# Mutating a minibinder against a MarR family regulator

The target is a MarR family winged helix-turn-helix transcriptional regulator from Pyxidicoccus.

Target sequence: MTRETPVGQPLPMKARRVATARSTGAVPAQPDLGEVLEFMRLLWAVAQGLSTASKGMEAVLGLTDLQRLVLQLVEQSPGITATRLASVLHVHPSTLTGVVKRLVKRGYLVRQDDPGDMRRALLFVTGPGSALVIPATGTVEAATQRLLLRMPAESLTEARELLTALSEELHRVEPPGGER

Starting binder sequence: MSVQEKIERLRRELEEYAEGGSAEEVRELIREIKDALFSGDLSEEEIEELKEIFEAAKEVYHEARKAEEEEEQ

Modelled complex:
Amino acid sequence: MTRETPVGQPLPMKARRVATARSTGAVPAQPDLGEVLEFMRLLWAVAQGLSTASKGMEAVLGLTDLQRLVLQLVEQSPGITATRLASVLHVHPSTLTGVVKRLVKRGYLVRQDDPGDMRRALLFVTGPGSALVIPATGTVEAATQRLLLRMPAESLTEARELLTALSEELHRVEPPGGER
Amino acid sequence: MSVQEKIERLRRELEEYAEGGSAEEVRELIREIKDALFSGDLSEEEIEELKEIFEAAKEVYHEARKAEEEEEQ
Repeated sequence: MTRETPVGQPLPMKARRVATARSTGAVPAQPDLGEVLEFMRLLWAVAQGLSTASKGMEAVLGLTDLQRLVLQLVEQSPGITATRLASVLHVHPSTLTGVVKRLVKRGYLVRQDDPGDMRRALLFVTGPGSALVIPATGTVEAATQRLLLRMPAESLTEARELLTALSEELHRVEPPGGER
Repeated sequence: MSVQEKIERLRRELEEYAEGGSAEEVRELIREIKDALFSGDLSEEEIEELKEIFEAAKEVYHEARKAEEEEEQ
């Protein structure tokens, strides 16, 4: 069967409408596949940019993103507990315990234990730890700051709500091979 | 300014500040060291030299902050 398509012109890659019918919620009444894919492409671009910049910073500073963020939050809130810090960062307390232990071992944090309750240990940044989080222009933090300085307050509010809602949806994704 | 000239300047400033720089001066120096490290286009030797300067600067910063806290009484 010869294609009725003119010679030398393949059909455009039009996505046939694939009804992926799991939409309920705040999105418009059924975004088509093109809208979903465009949003996912933007998320991927952000994730790739973050990954690339973070690898460069880790190579220089010897710190992962989470380690750096922990130092920054403790610097802003000296004496914050590990439990409070885990809540602020939305990480499991066991993940944070490991991060804090490594930062203490490296001399960037100190832990002041509460003899009555080991979970209430207070965290403080050391002088060397404080130096690691001094702002610099070629960092993820500086890039974020430059963006936020350009944003209207309304756009920032909407962005926070969007990122929060996305984080909640992603936490609902079941791991492959898990239970039904 | 070449990367080598910048490294030599940063080292010289660190030595000067170790003798009595303010915490603010050392903080700005640390920012410049980090900017150089994050600039890209550095040889492995240049990276190692800047990392060595950075390690020493962290100690100078710590000492400058301690000295200022003691003067506040």

All structures and binding changes described here are computational predictions, unconfirmed by measurement.

## Phe38Leu + Lys58Asn

Each variant is compared with the reference, the best design so far, initially the starting binder. Binder Phe38 nestles among target Met57, Val60, Leu61, Ala136, Gly138 and Thr139, while binder Lys58 meets target Ala131 and Leu132. Predicted affinity falls sharply, and no reliable pose emerges. Both replacements are smaller and may leave gaps.

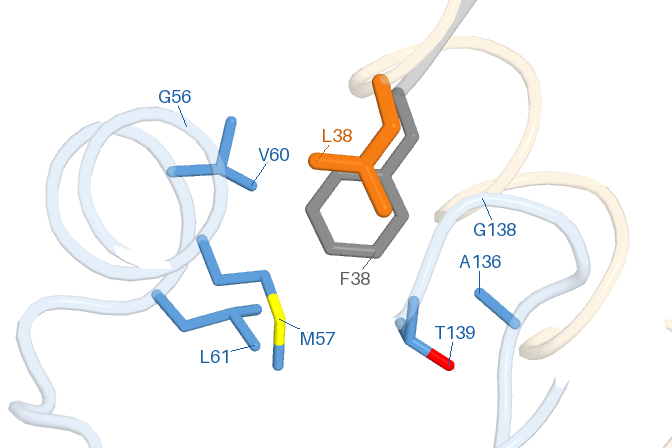
Phe38Leu near target Met57, Val60 and Leu61, with the old side chain gray, the new one orange and target residues blue. Each close-up shows one of several predicted models, with close polar atoms joined by dashes; only those that persist from model to model count as bonds in the text.

## Arg27Lys + Lys51Tyr

Binder Arg27 rests on target Ile134. Binder Lys51 touches target Val60 and hydrogen-bonds to the backbone of target Ala59. The pair is predicted to destabilize the complex greatly, leaving its geometry uncertain. A rigid tyrosine may be unable to reproduce lysine's backbone bond.

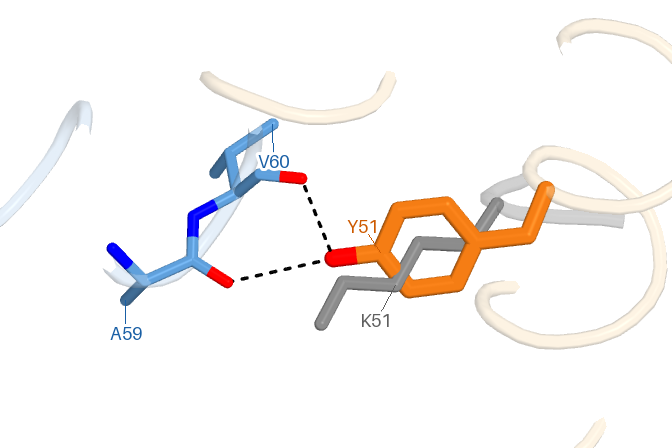
Lys51Tyr beside target Ala59 and Val60.

## Arg27Lys + His62Trp

The same Arg27 mutation, beside target Ile134, now accompanies replacement of binder His62, which contacts target Pro128. Predicted affinity is lower. Lysine still reaches Ile134, and tryptophan spreads across target Thr126, Gly127 and Pro128. The broader contact does not explain the loss, and neither mutation is isolated.

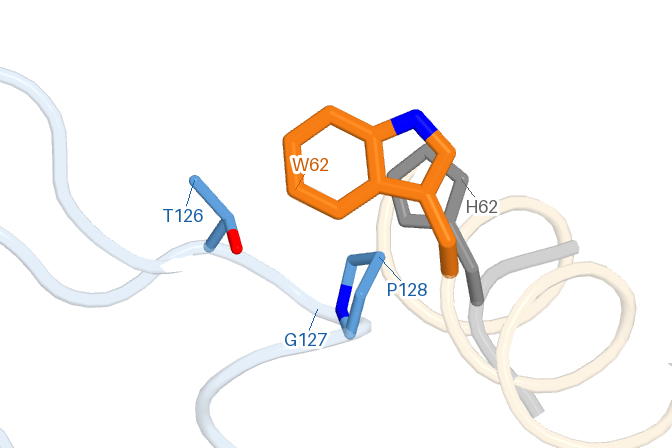
His62Trp with target Thr126, Gly127 and Pro128.

## Arg27Trp + Ile30Phe + Lys51Val + Phe54Leu

Binder Arg27 and Ile30 share target Ile134, binder Lys51 engages target Ala59 and Val60, and binder Phe54 covers target Leu61 and Leu132. The modelled interaction gets much weaker, with no dependable arrangement. The new rings could crowd Ile134, while valine cannot make a side-chain hydrogen bond and leucine offers less surface.

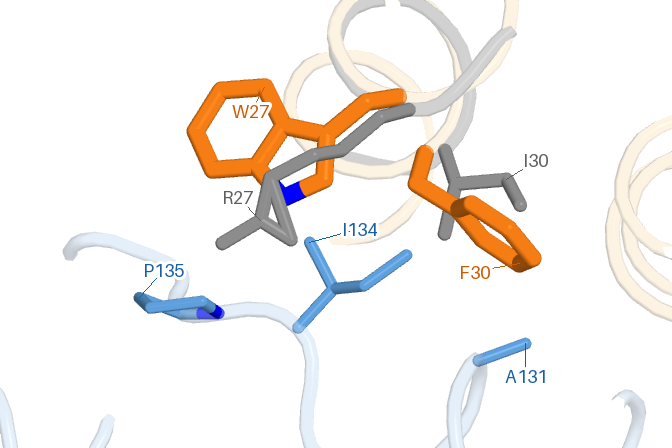
Arg27Trp and Ile30Phe near target Ile134, overlaid on the reference pose.

## Asp35Glu + Tyr61His

Binder Asp35 hydrogen-bonds to the backbone and side chain of target Thr137. Binder Tyr61 lies against target Ala131 and Ile134. The combination is computed to be strongly unfavorable, and the binder cannot be placed with confidence. Histidine may suit these nonpolar neighbors poorly, although the longer acid could also contribute.

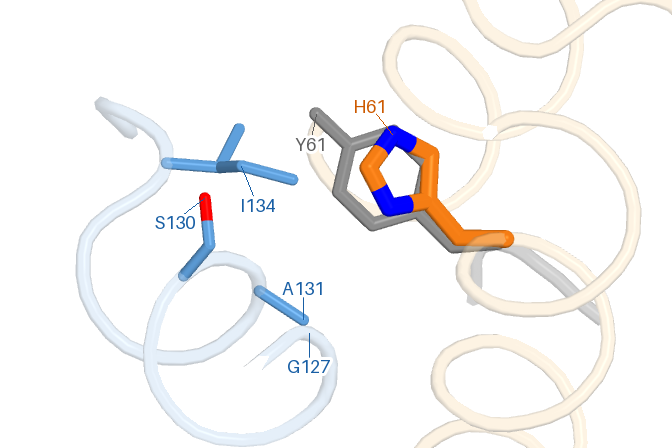
Tyr61His near target Ala131 and Ile134, overlaid on the reference pose.

## Leu37Tyr

Binder Leu37 makes a hydrophobic contact with target Val60. With tyrosine there, predicted affinity is far lower and the pose is uncertain. This single mutation suggests that the site has little room for a long ring with a polar tip.

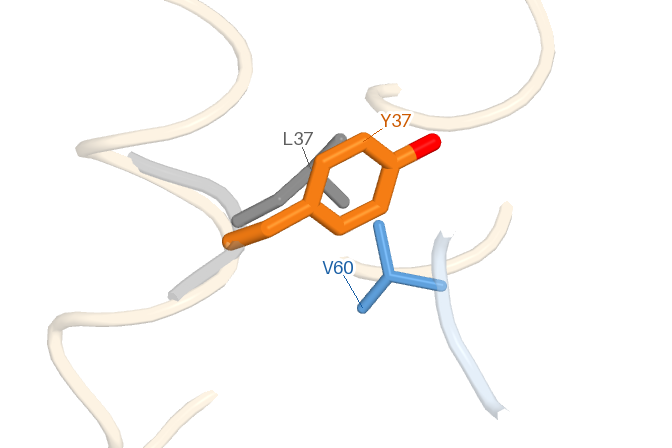
Leu37Tyr next to target Val60.

## Phe38Gly + Lys51Pro

Binder Phe38 fills the patch around target Met57 and Leu61, and binder Lys51 bonds to the target Ala59 backbone. Predicted affinity falls steeply, without a credible pose. Glycine removes the ring and proline removes the amino group; either could also disturb its helix.

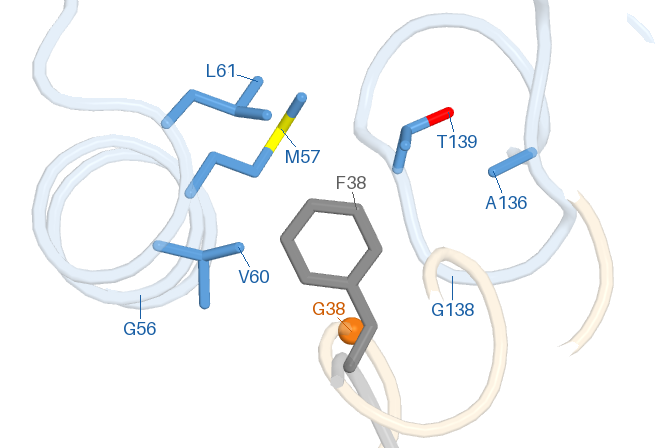
Phe38Gly facing target Met57, Val60 and Leu61, overlaid on the reference pose.

## Asp35Arg + Leu37Ile + Lys51Arg + Tyr61Phe

The original binder residues contact target Thr137 (Asp35), Val60 (Leu37), Ala59 and Val60 (Lys51), and Ala131 and Ile134 (Tyr61). This set is predicted to destabilize the complex severely, and its structure is unresolved. Arginine at 35 is a poor substitute for a hydrogen-bond acceptor, but any of the mutations could be responsible.

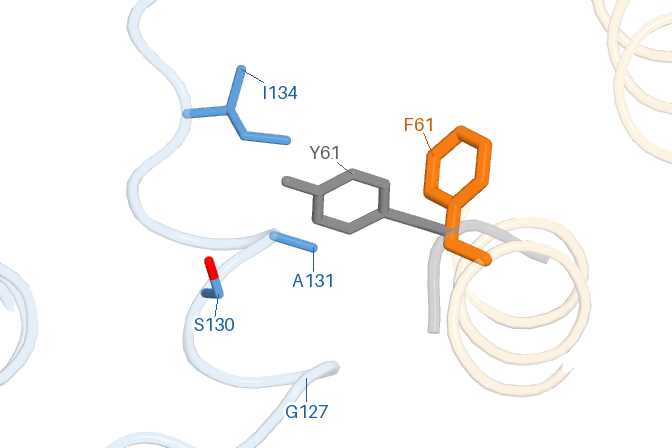
Tyr61Phe near target Ala131 and Ile134, overlaid on the reference pose.

## Lys34Gln

Binder Lys34 hydrogen-bonds to the backbone of target Leu132 and Ile134 and leans on target Ala136. The mutation is computed to be highly unfavorable, giving no trustworthy pose. These target residues lie where a helix ends, and the free carbonyls at such a site probably favor lysine's positive charge over a neutral amide.

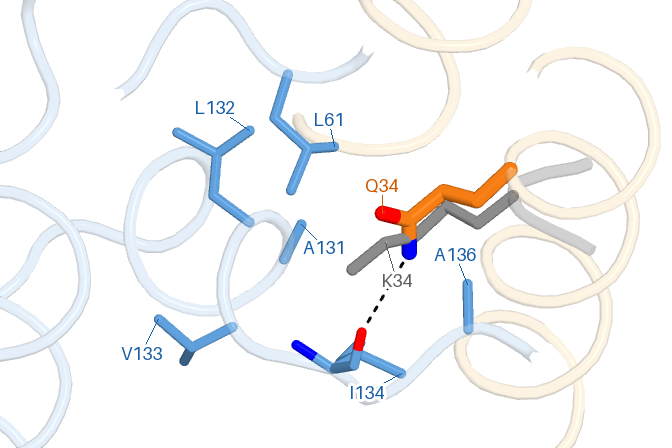
Lys34Gln near target Leu132, Ile134 and Ala136.

## Phe38Thr + Tyr61Phe

Binder Phe38 spans target Met57, Val60, Leu61 and the loop around Gly138, while binder Tyr61 meets target Ala131 and Ile134. The modelled interaction becomes far weaker, and placement is unreliable. Threonine probably covers too little of the patch, though the lost tyrosine hydroxyl may also matter.

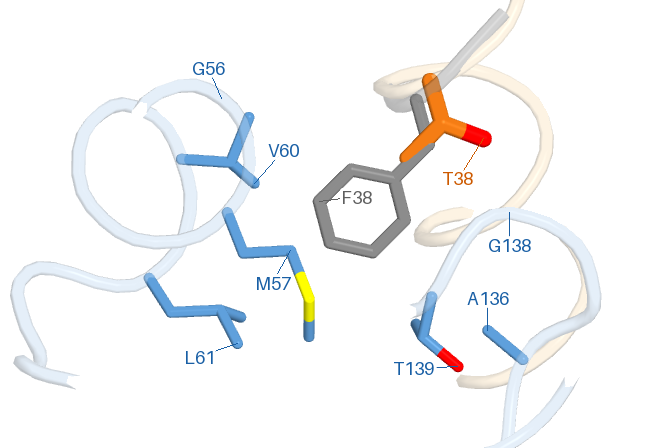
Phe38Thr near target Met57, Val60 and Leu61, overlaid on the reference pose.

## Lys34Asn

Another amide replaces binder Lys34, the partner of the target Leu132 and Ile134 backbone. Predicted affinity is much lower, and no convincing complex forms. Asparagine is neutral and shorter still than glutamine, consistent with a need for reach and charge.

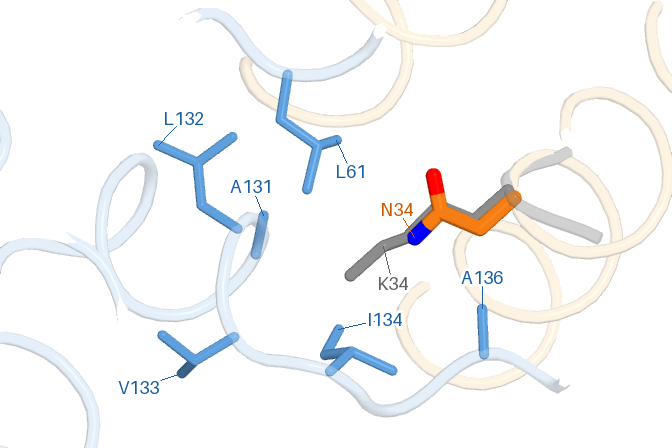
Lys34Asn near target Leu132, Ile134 and Ala136.

## Lys51Arg + Tyr61Phe

Binder Lys51 contacts target Ala59 and Val60, and binder Tyr61 contacts target Ala131 and Ile134. Predicted affinity falls a long way, with the pose in doubt. Positive charge and an aromatic ring both survive, so finer features may matter: lysine's compact tip, tyrosine's hydroxyl, or both.

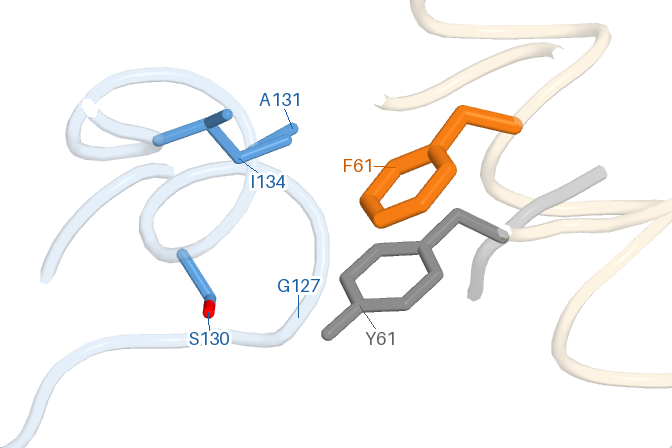
Tyr61Phe beside target Ser130, Ala131 and Ile134.

## Ile47Phe

Binder Ile47, in the third helix, has no persistent contact with the target. Phenylalanine here is predicted to stabilize the complex, and this variant becomes the reference. The ring reaches target Val60, probably extending the hydrophobic cover provided by binder Leu37 and Phe38 without displacing an existing contact.

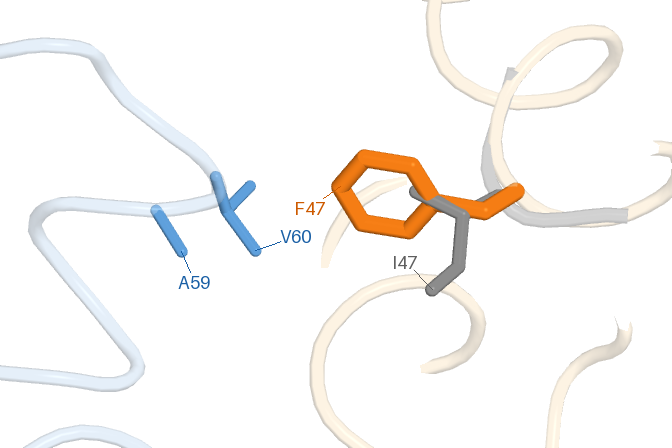
Ile47Phe beside target Ala59 and Val60.

## Asp35Glu + His62Gly

Binder Asp35 hydrogen-bonds to target Thr137, and binder His62 touches target Pro128. Predicted affinity rises, and both mutations join Phe47 in the reference.

Glu35 keeps the Thr137 bonds and adds contact with target Ala136, while Gly62 only grazes target Gly127 and Pro128. Binder Lys34 gains a bond to the target Ala131 backbone, and binder Lys58 gains one to target Tyr108. The binder may settle more closely, though neither mutation can be credited alone. Since glutamate is tolerated here, histidine becomes the likelier cause of the Asp35Glu + Tyr61His loss.

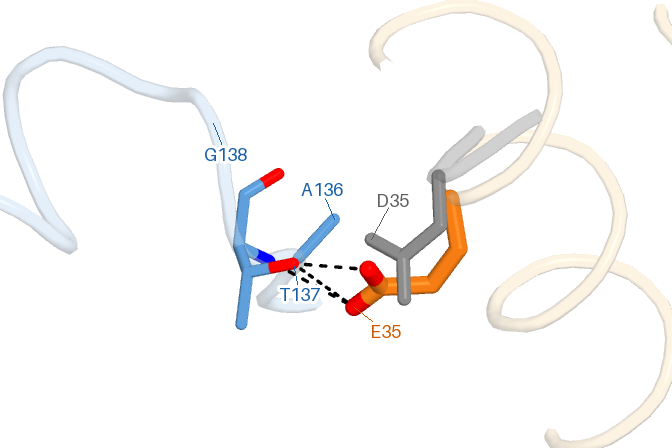
Asp35Glu with target Ala136, Thr137 and Gly138.

## Lys34Leu

Binder Lys34 now bonds to the backbone of target Ala131, Leu132 and Ile134, and touches target Ala136. The modelled interaction is much weaker with leucine. Only the Ala136 contact remains, and binder Phe38 loses touch with target Leu61. Like the amides, leucine lacks a charged tip, which seems to anchor this region.

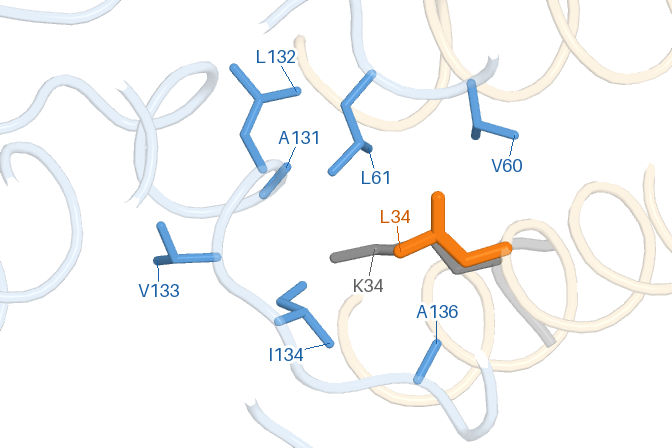
Lys34Leu near target Ala131, Leu132, Ile134 and Ala136.

## Phe54Tyr + Lys58Arg

Binder Phe54 sits against target Leu61 and Leu132. Binder Lys58 bonds to target Tyr108 and lies along target Pro128, Ala131 and Leu132. The pair is computed to be very unfavorable.

Tyr54 loses Leu132, and Arg58 keeps the Tyr108 bond but loses Pro128. Binder Lys34 also gives up its bond to target Ala131, and binder Phe38 its contact with target Leu61. The added bulk may shift the binder on this nonpolar surface.

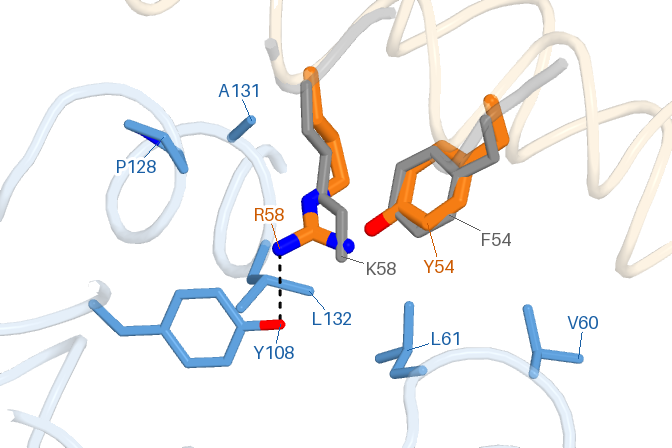
Phe54Tyr and Lys58Arg near target Leu61, Tyr108 and Leu132.

## Glu59Asp + Glu63Ala + Arg65Leu + Glu71Ala

Binder Glu59 brushes target Pro128, while binder Glu63 and Glu71 make no lasting target contact. Binder Arg65 touches target Gly127 and hydrogen-bonds to target Ser130. Predicted affinity is higher, and the whole set enters the reference.

Asp59 still skims Pro128, the alanines stay clear of the target, and Leu65 loses the hydrogen bond, only glancing off Gly127. These contacts do not explain the gain; altered charge or helix stability might contribute.

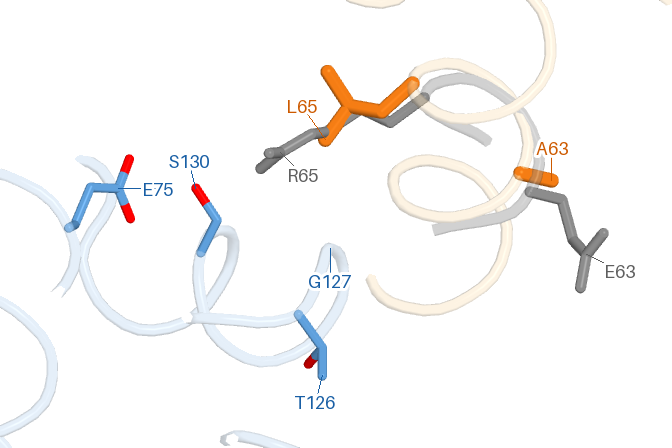
Arg65Leu and Glu63Ala with target Glu75, Thr126, Gly127 and Ser130.

## Phe38Glu

Binder Phe38 still occupies the patch formed by target Met57, Val60, Leu61, Ala136, Gly138 and Thr139. Glutamate is predicted to destabilize the complex heavily, and no reliable pose remains. Burying a charge here is probably costly, and, like leucine, glycine and threonine, glutamate lacks the ring's broad surface.

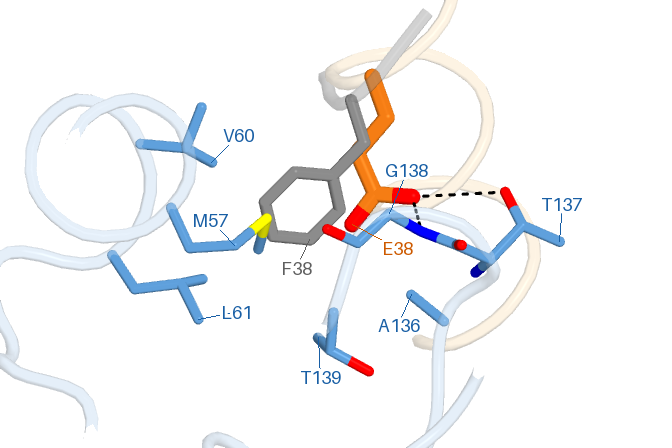
Phe38Glu near target Met57, Val60, Leu61 and Ala136.

## What this target wants from a binder

The best design carries Asp35Glu + Ile47Phe + Glu59Asp + His62Gly + Glu63Ala + Arg65Leu + Glu71Ala. Its predicted affinity is far higher than the starting binder's, and its interface is confidently modelled.

Final binder sequence: MSVQEKIERLRRELEEYAEGGSAEEVRELIREIKEALFSGDLSEEEFEELKEIFEAAKDVYGAALKAEEEAEQ

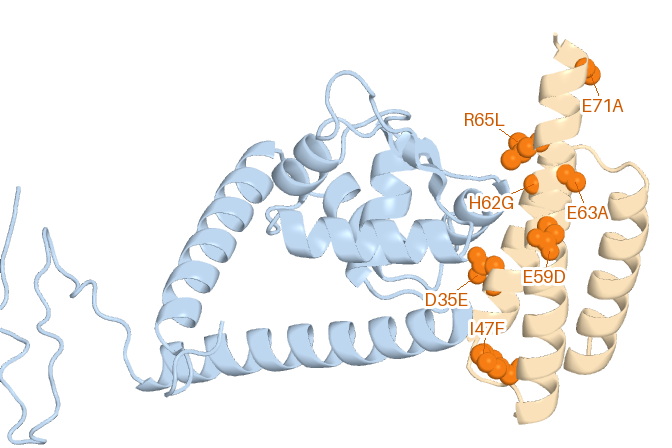
The final complex, with the target pale blue, the binder pale orange and side chains that differ from the start as orange spheres.

The predictions favor hydrophobic cover around target Val60 and Leu61, supplied by binder Leu37, Phe38, Phe47 and Phe54. They also favor lysine at binder position 34, bonding to the backbone of target Leu132 and Ile134. Single mutations support positions 34, 37, 38 and 47 most directly.

Combined mutations suggest keeping binder Lys51 by the target Ala59 backbone, Lys58 by target Tyr108, and Tyr61 against target Ala131 and Ile134, which binder Arg27 and Ile30 also approach. Either acid fits at binder position 35, although Glu35 contacts target Ala136 and Thr137 without hydrogen bonds in the final model.

The predictions argue against neutral residues at binder position 34, tyrosine at 37, and small or charged residues at 38. Even conservative swaps within the interface can be costly, so the more promising places to explore are at its edges, such as positions 47, 62 and 65.